# Side-chain replacements in a minibinder against a Crp/Fnr family regulator

The target, a Crp/Fnr family transcriptional regulator from Lachnospiraceae: MKEECRMDRIVSTLKSSVLCKNMSDEQIENFVKTSIISKRFYKKGSIVFHENDKPTKLYLLMEGKVSICKDTMSGRKILITEITRSGDIFGEVYLYMQVDKYNLYSVVQENSQILEFTSDLFDMKEGRLEPSHVIVFQNILTLFAQKAYFMNMKLQVLSSGNLRQCLVRFLLNQQKNSNIIQLFMTREALADYLNVARQSLSRELSALQEEGLISVSGKKITILQQEQLEEYL

The starting binder, 80 residues long: ETRKEALKEIAEFLEENSKDGDFDNLSGKDLKELLKKLAKLVAPLEEELKGPSVDFTEVFGESSGFKSLRDFYDWLKENA

The two are predicted to dock like this:
């Protein structure tokens, strides 16, 4: 009974995670039973992994908030990213680079519950014997491939010049065999993607529309003057 | 530059360790090496692009991205 309650919470968290994407409760339960997993509590301000520690674990946030940070030589703290959603993983990039030590550290910003998986979780000997581990491994591969794809695209967009140039590059990248672009993102999300204020994005979209280059209707953007937009590239 | 070299290295790795684009038969050792190469590509990008974790669903929708390693390989060839 107590073990079932603990398993239910872990399975529920994993079900919402990238690790267990498209897995049934039974598959996730089998993954948990065949893995070495520690659930750890971290008090606000505690370090999960330190700079210079050897990467040996994959971490998953059940509850709380974790920051990934790097200190400069002058002692200033640089925030690399934050992990705020239940089911999100961290520490995976250094773990899979197979380097000897972290060059950054992780700190909990509020009391947190974290699942920790040992590096032998993805021992292919066990993966050959455990179908659920194969699925998790494939999900991680897909995650890294998607990270590479989308981050490379974002870098291309952000290096295009001024806001109009970045926005035009983004829109033309979203274009396929049609002059109609259906966005899945909010204006807030697009502004964050472009590293601009929401109002700046709105003004630029309005300007492109007033110039007759695009038409905007909610999340649908129609390209009206393909060749003129391409001049910004 | 360094990114294009990394993309090319990953494409060559996939080509060398598959048969006629059949990436489903990569060995566990090859998959682990692929993950290592991807991690090495991703690490500097995450540092350079600083900020919250990328939410691919929020930016590109659930149907975006790659459905197979073949799709990823094709993308690598275009961008390497």
């Amino acid at each position: 009974m107590k073990e079932e309650c603990r398993m239910d919470r872990i399975v529920s968290t994993l079900k919402s995670s990238v690790l267990c994407k498209n897995m049934s409760d039974e598959q996730i339960e089998n993954f948990v039973k065949t893995s070495i997993i520690s659930k750890r509590f971290y008090k606000k301000g505690s370090i999960v992994f330190h700079e210079n520690d050897k990467p040996t674990k994959l971490y998953l946030l059940m509850e709380g908030k974790v920051s990934i940070c790097k200190d400069t030589m002058s002692g200033r703290k640089i925030l690399i990213t934050e992990i705020t959603r239940s089911g999100d993983i961290f520490g995976e990039v250094y773990l899979y680079m197979q380097v000897d030590k972290y060059n950054l550290y992780s700190v909990v910003q509020e009391n947190s519950q974290i699942l920790e998986f040992t590096s032998d979780l993805f021992d292919m000997k066990e993966g050959r014997l455990e179908p659920s581990h194969v699925i998790v491994f494939q999900n991680i591969l897909t995650l890294f491939a998607q990270k590479a794809y989308f981050m490379n695209m974002k870098l291309q967009v952000l290096s295009s010049g001024n806001l109009r140039q970045c926005l035009v590059r983004f829109l033309l990248n979203q274009q396929k065999n049609s002059n109609i672009i259906q966005l899945f993102m909010t204006r807030e999300a697009l502004a964050d993607y472009l590293n601009v204020a929401r109002q700046s994005l709105s003004r630029e979209l309005s300007a492109l529309q007033e110039e007759g280059l695009i038409s905007v209707s909610g999340k649908k953007i129609t390209i009206l003057q393909q060749e003129q937009l391409e001049e910004y590239l | 530059e360094t990114r294009k070299e990394a993309l090319k290295e990953i494409a060559e790795f996939l080509e060398e360790n598959s048969k006629d684009g059949d990436f489903d038969n990569l060995s566990g050792k090859d998959l682990k090496e692929l993950l290592k190469k991807l991690a090495k590509l991703v690490a500097p990008l995450e540092e350079e692009l600083k900020g919250p974790s990328v939410d691919f669903t929020e930016v590109f929708g659930e149907s975006s991205g790659f459905k197979s390693l073949r799709d990823f390989y094709d993308w690598l060839k275009e961008n390497a």

The site centres on a helical stretch of the target from Phe137 to Leu155, where hydrophobic side chains surround Gln146 and Lys147. Binder helix 2 lies along it and reaches target Val93, Tyr96 and Met97, while helices 3 and 4 and the connecting loops cover neighbouring surface.

All structures, and all verdicts on whether binding rises, falls or holds, are computed rather than measured. Each step makes replacements in the parent, meaning the best design so far.

## Step 1: Leu31Pro and Phe56Met

With Leu31Pro and Phe56Met, the binder likely ranks below the parent, which stays. Pro31 keeps target Phe137 but trades Leu141 for Met124, and Met56 keeps target Phe150 but trades Lys147 for Gln146. Contact with target Tyr193 also disappears. Proline may disturb helix 2, although either replacement could be responsible.

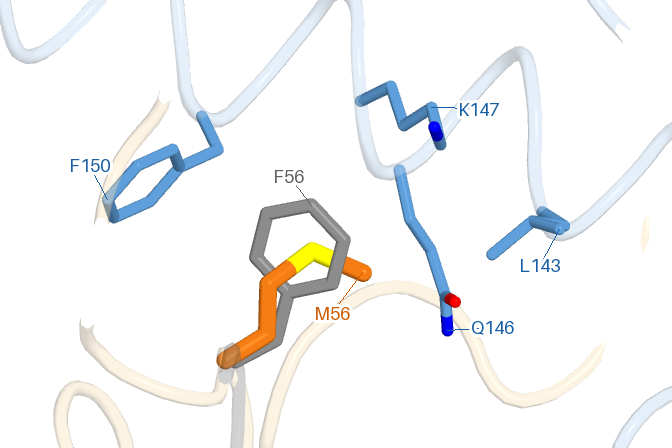
Phe56Met near target Gln146, Lys147 and Phe150, with the old side chain gray, the new one orange and target residues blue. Here and below, any dashes link polar atoms that lie close in one sampled model; some don't hold up in repeat predictions, and the text doesn't count them.

## Step 2: Leu35Tyr and Val59Ile

Compared with the parent, the Leu35Tyr and Val59Ile variant has equivalent predicted binding and is not kept. Tyr35 retains leucine's hydrophobic partners and adds a hydrogen bond to the backbone of target Glu92. Ile59 keeps target Met185 but loses Tyr193. There appears to be room for a ring at binder position 35.

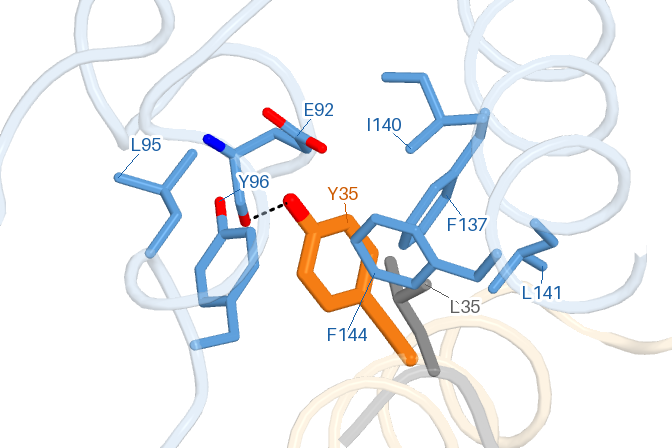
Leu35Tyr among target Glu92, Tyr96, Phe137 and Phe144.

## Step 3: Val42Ile, Val54Phe and Glu62Tyr

For Val42Ile, Val54Phe and Glu62Tyr, the prediction is that binding improves. Ile42 keeps target Lys147 and Ala148 and, being a carbon larger, also reaches Val93 and Phe144. Phe54 meets target Met151 where valine had no lasting partner, while Tyr62 only grazes target Gln174. Fuller hydrophobic packing plausibly outweighs a lost hydrogen bond to target Thr81. All three carry forward.

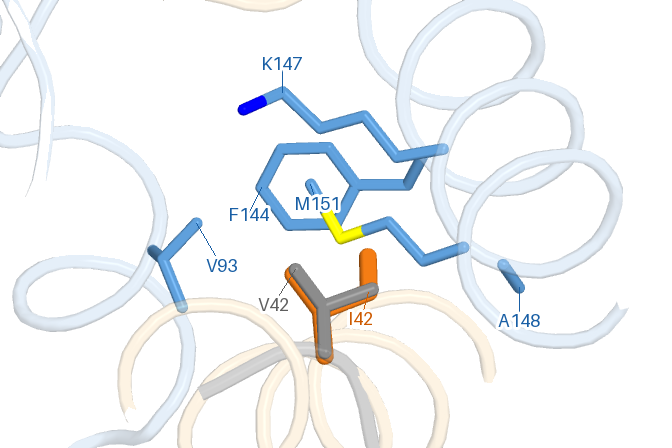
Val42Ile beside target Val93, Phe144, Lys147 and Ala148.

## Step 4: Arg3Lys, Ala39Lys and Tyr62Glu

Arg3Lys, Ala39Lys and Tyr62Glu are predicted to weaken binding greatly, so the parent stays. Ala39 nestles against target Val93, Tyr96, Met97 and Phe144; Lys39 retains only Tyr96, and the binder shifts position. A long, charged side chain probably fits this hydrophobic spot poorly. Lys3 also loses arginine's hydrogen bond to target Asn152, while Glu62 gains a salt bridge to target Arg85.

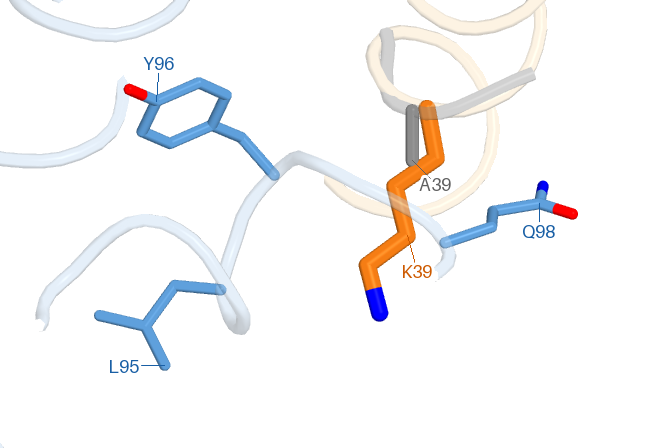
Ala39Lys near target Tyr96 and Gln98, with the old binder laid onto the new pose.

## Step 5: Glu46Ile and Leu49Ile

With Glu46Ile and Leu49Ile, the binder is expected to rank below the parent, and both are dropped. Ile46 adds contact with target Val93 and removes a negative charge near Glu92, but gives up the salt bridge to target Lys147. Ile49 no longer reaches target Leu155. The bridge may be worth more than the added packing.

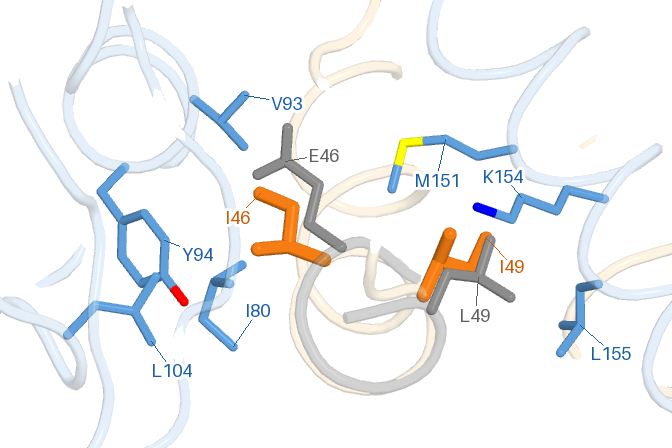
Glu46Ile and Leu49Ile near target Val93, Met151, Lys154 and Leu155.

## Step 6: Leu31Met and Lys36Arg

The Leu31Met and Lys36Arg variant is judged better in modelled binding and becomes the parent. Where Leu31 touches only target Phe137, flexible Met31 also reaches target Met124 and Leu141. Arg36 keeps target Gln98 and adds Met97. Both seem to extend helix 2's coverage of hydrophobic surface, and neither can claim the gain alone.

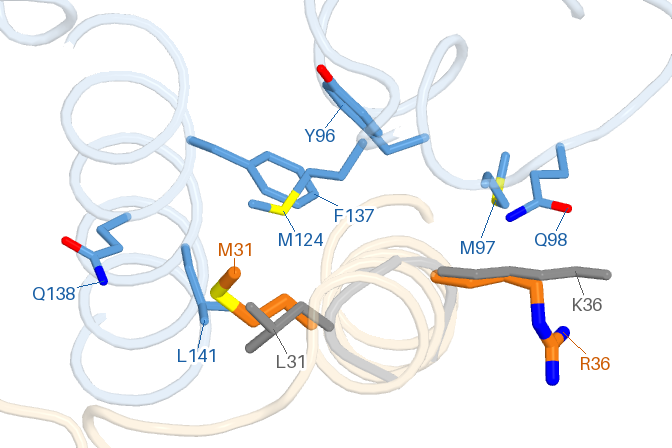
Leu31Met and Lys36Arg with target Met97, Gln98, Met124, Phe137 and Leu141.

## Step 7: Thr57Glu and Phe60Ala

After Thr57Glu and Phe60Ala, computed binding holds, and the parent stays. Glu57 exchanges threonine's hydrogen bond to target Gln146 for a salt bridge to Arg85. Ala60 surrenders the ring's packing against target Phe150, Phe170, Gln174, Met185 and Tyr193. Binder Phe54 and Val59 now meet target Phe150, which may partly compensate.

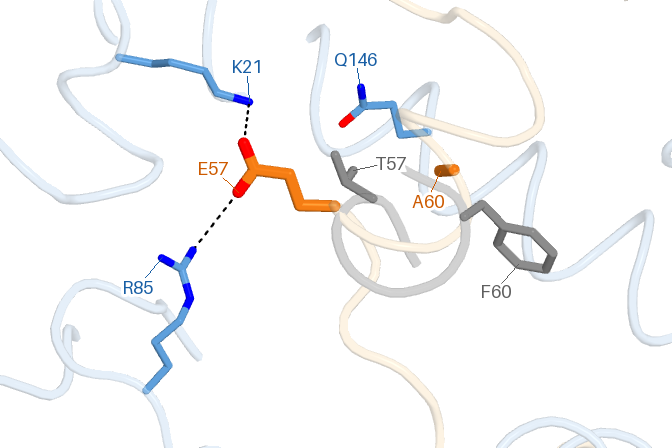
Thr57Glu and Phe60Ala near target Arg85 and Gln146, with the old binder laid onto the new pose.

## Step 8: Phe56Tyr and Phe66Ile

Phe56Tyr and Phe66Ile are predicted to strengthen binding, and both are kept. Ile66 loses target Ala145, stays against Gln146 and Tyr149, and gains a hydrogen bond from its own backbone to that glutamine. Tyr56 leaves target Phe150 and Met151 and merely brushes Lys147. These mixed changes do not clearly explain the gain.

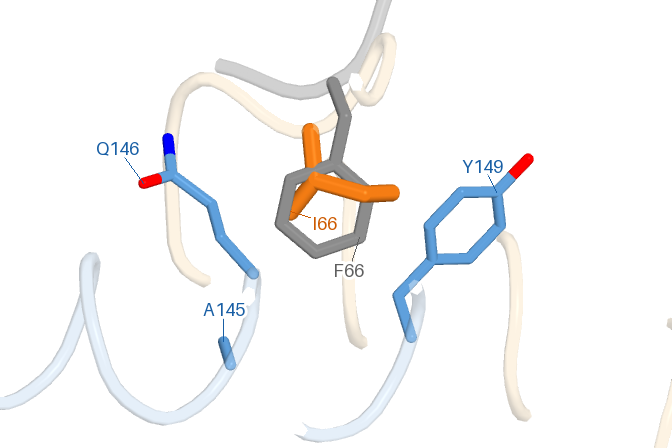
Phe66Ile beside target Ala145, Gln146 and Tyr149.

## Step 9: Asp55Ser, Thr57Glu and Phe60Ala

With Asp55Ser, Thr57Glu and Phe60Ala, the binder is predicted to outrank the parent and takes its place. Asp55 pairs with target Arg85 but lies near the negative Asp88. Ser55 removes that like-charge pairing, and Glu57 takes over the salt bridge. Ala60 gives up packing on target Leu143, Lys147 and Phe150.

Relief of repulsion is a plausible explanation, since the other two replacements are neutral together in step 7. The parent has changed since then, however, so serine's effect is not isolated.

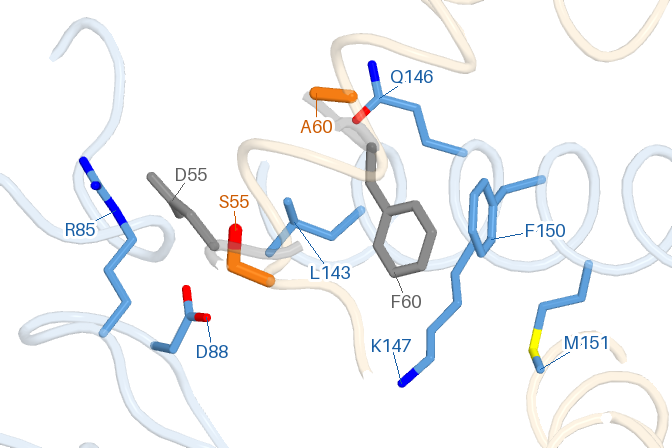
Asp55Ser and Phe60Ala near target Arg85, Asp88, Gln146 and Phe150.

## Step 10: Leu34Pro, Glu46Arg and Trp75Leu

Against the parent, the Leu34Pro, Glu46Arg and Trp75Leu variant has far worse predicted binding and is discarded. Pro34 nearly loses target Leu141 and, lacking a backbone NH, may disrupt helix 2. Arg46 reverses the charge and forfeits the bridge to target Lys147. Leu75 keeps target Tyr149 but loses Asn152 and Met153. Any of these could contribute.

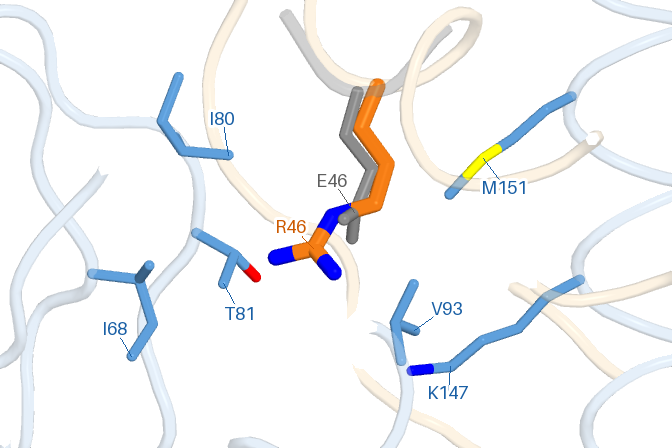
Glu46Arg near target Ile80, Lys147 and Met151.

## Step 11: Lys32Leu and Leu49Ala

For Lys32Leu and Leu49Ala, modelled binding holds steady, and neither is adopted. Leu32 trades a salt bridge to target Asp123 for packing that includes Leu121 and Met124. Ala49 loses nearly all of leucine's contact with target Met151, Lys154 and Leu155. Either the lost contacts matter little or the new packing offsets them.

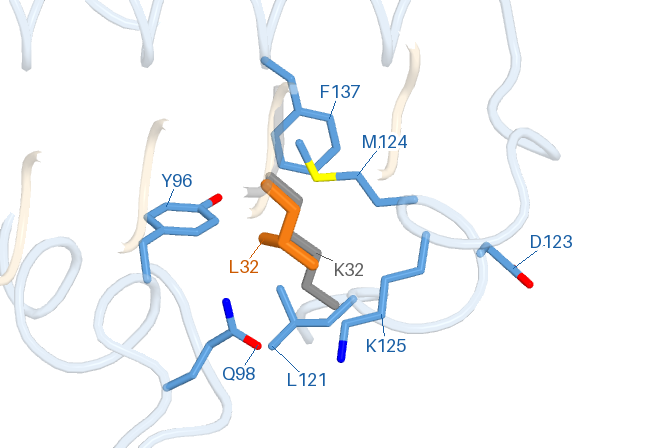
Lys32Leu near target Leu121, Asp123, Met124 and Phe137.

## Step 12: Glu48Trp and Ala60Asn

Glu48Trp and Ala60Asn are predicted to weaken binding, so the parent stays. Glu48 skims target Leu155, whereas Trp48 finds no stable partner. Asn60 turns a faint contact with target Gln146 into a hydrogen bond. Elsewhere, binder Tyr56 and Tyr62 lose packing on target Glu92 and Phe170, respectively, so the cost may be indirect.

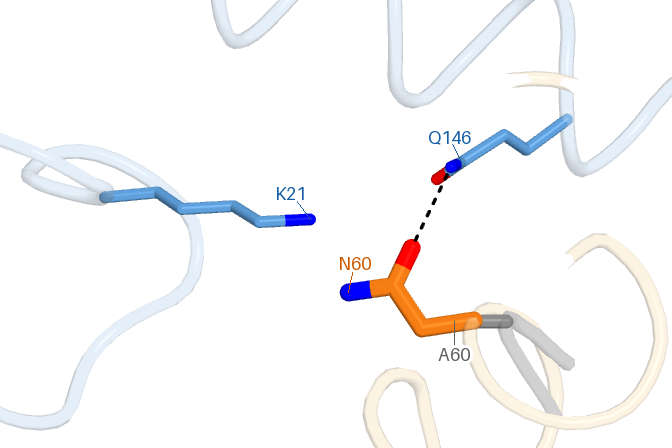
Ala60Asn with target Lys21 and Gln146.

## Step 13: Arg36Lys and Glu57Thr

With Arg36Lys and Glu57Thr, the binder likely ranks alongside the parent, which is retained. Lys36 covers target Met97 and Gln98 just as arginine does, while Thr57 loses the salt bridge to target Arg85. Both restore starting residues, suggesting that the gains in steps 6 and 9 owe more to their other replacements.

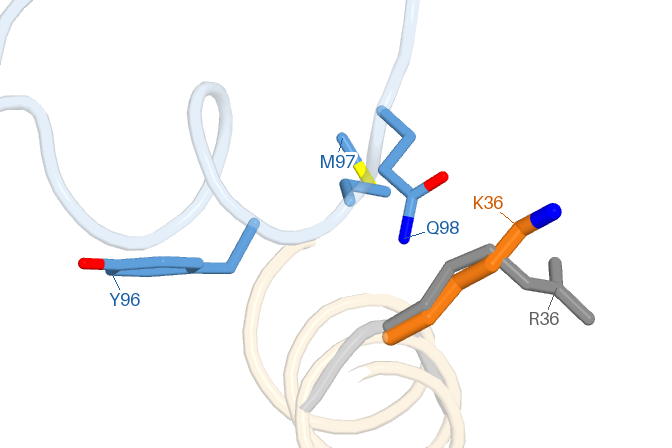
Arg36Lys beside target Tyr96, Met97 and Gln98.

## Step 14: Met31Phe and Tyr56Leu

The Met31Phe and Tyr56Leu variant is judged worse in computed binding and is set aside. In this parent, Tyr56 lies against target Val18, Ile89, Glu92, Leu143 and Lys147 and hydrogen-bonds to Glu92. Leu56, shorter and without a hydroxyl, loses target Ile89, Glu92 and Lys147. That may explain the decline, though Phe31 also trades target Phe137 for Gln138.

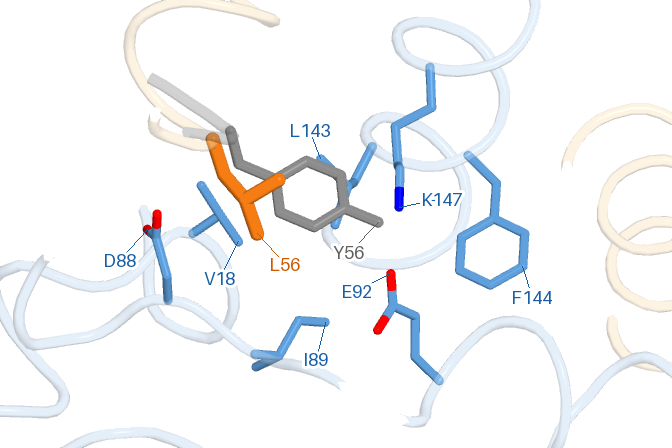
Tyr56Leu among target Val18, Ile89, Glu92, Leu143 and Lys147.

## Step 15: Glu46Phe, Leu49Met and Ser63Gly

After Glu46Phe, Leu49Met and Ser63Gly, predicted binding worsens, and none is kept. Phe46 gains target Ile80, Val93 and Tyr94 but loses the Lys147 bridge. Met49 preserves leucine's partners. Gly63 loses serine's hydrogen bond to the backbone of target Gln146 and may loosen helix 3. Extra hydrophobic contact seems not to repay the lost polar interactions.

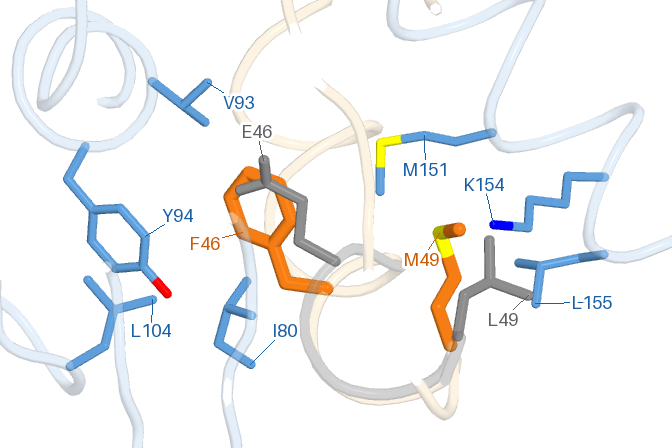
Glu46Phe and Leu49Met near target Ile80, Val93, Tyr94 and Met151.

## Step 16: Ile42Glu, Glu47Thr and Glu57Asn

Ile42Glu, Glu47Thr and Glu57Asn are predicted to reduce binding, leaving the parent in place. Glu42 loses target Val93 and Phe144, probably because a carboxylate is costly to bury against nonpolar groups. Thr47 and Asn57 also give up salt bridges to target Lys70 and Arg85, respectively, so the cause may be shared.

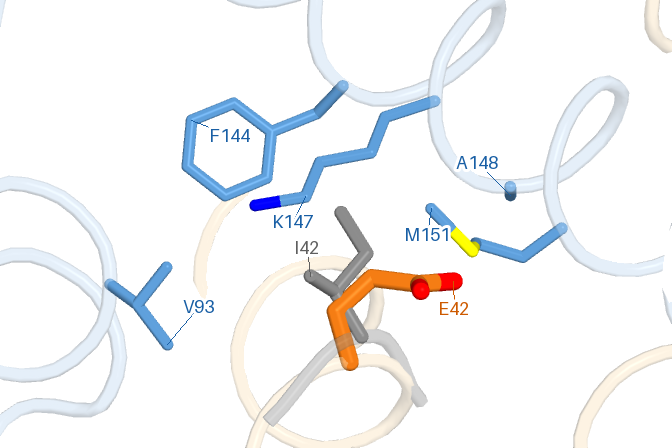
Ile42Glu near target Val93, Phe144, Lys147 and Ala148.

## Step 17: Lys32Leu and Leu35Ala

With Lys32Leu and Leu35Ala, the binder is expected to rank level with the parent, which stays. Ala35 keeps target Tyr96, Phe137 and Phe144 but falls short of Ile140 and Leu141. Leu32 loses the bridge to target Asp123 and adds Tyr96 and Met124, perhaps making up for its smaller neighbour.

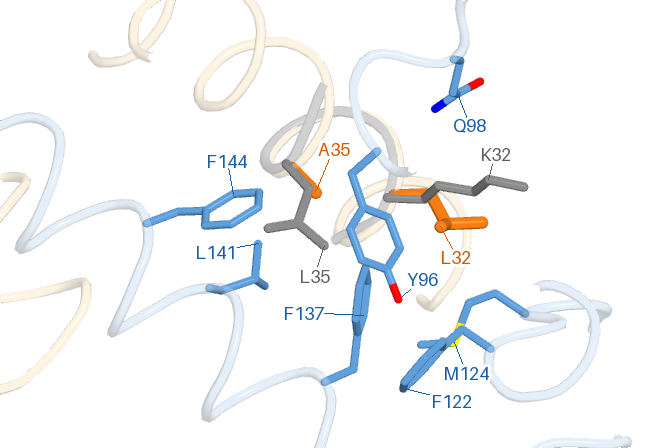
Lys32Leu and Leu35Ala among target Tyr96, Met124, Phe137 and Phe144.

## The final design

The best design overall comes from step 9: ETRKEALKEIAEFLEENSKDGDFDNLSGKDMKELLRKLAKLIAPLEEELKGPSFSYEEVAGYSSGIKSLRDFYDWLKENA

It carries Leu31Met, Lys36Arg, Val42Ile, Val54Phe, Asp55Ser, Phe56Tyr, Thr57Glu, Phe60Ala, Glu62Tyr and Phe66Ile. Its predicted binding is far better than the starting binder's, and its interface is modelled with confidence.

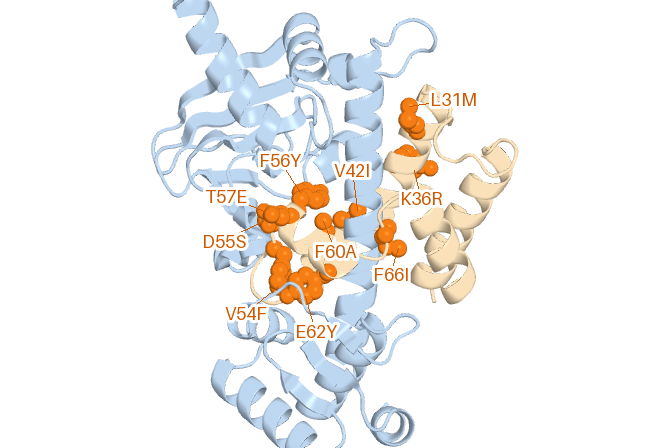
The final complex, with the target pale blue, the binder pale orange and side chains that differ from the start as orange spheres.

## What this target wants from a binder

Because the replacements come in groups, preferences at single positions are inferences. The predictions favor a hydrophobic face on helix 2: Met31, Leu34, Leu35 and Leu38 over target Phe137, Leu141 and Phe144, a small residue at 39, and isoleucine at 42 reaching target Val93 and Phe144. Further along, they favor aromatic Phe54 and Tyr62 against target Phe150 and Tyr193, and Ile66 and Trp75 against target Tyr149.

The favored polar pairings join binder Glu46 to target Lys147, binder Tyr56 to target Glu92, and binder Ser63 to target Gln146, with a neutral residue at 55 beside target Asp88. Binder positions 32, 35, 36, 49 and 57 appear more forgiving.

The predictions disfavor designs with proline in helix 2, a charge at binder position 39 or 42, or a hydrophobic or positive residue in place of binder Glu46.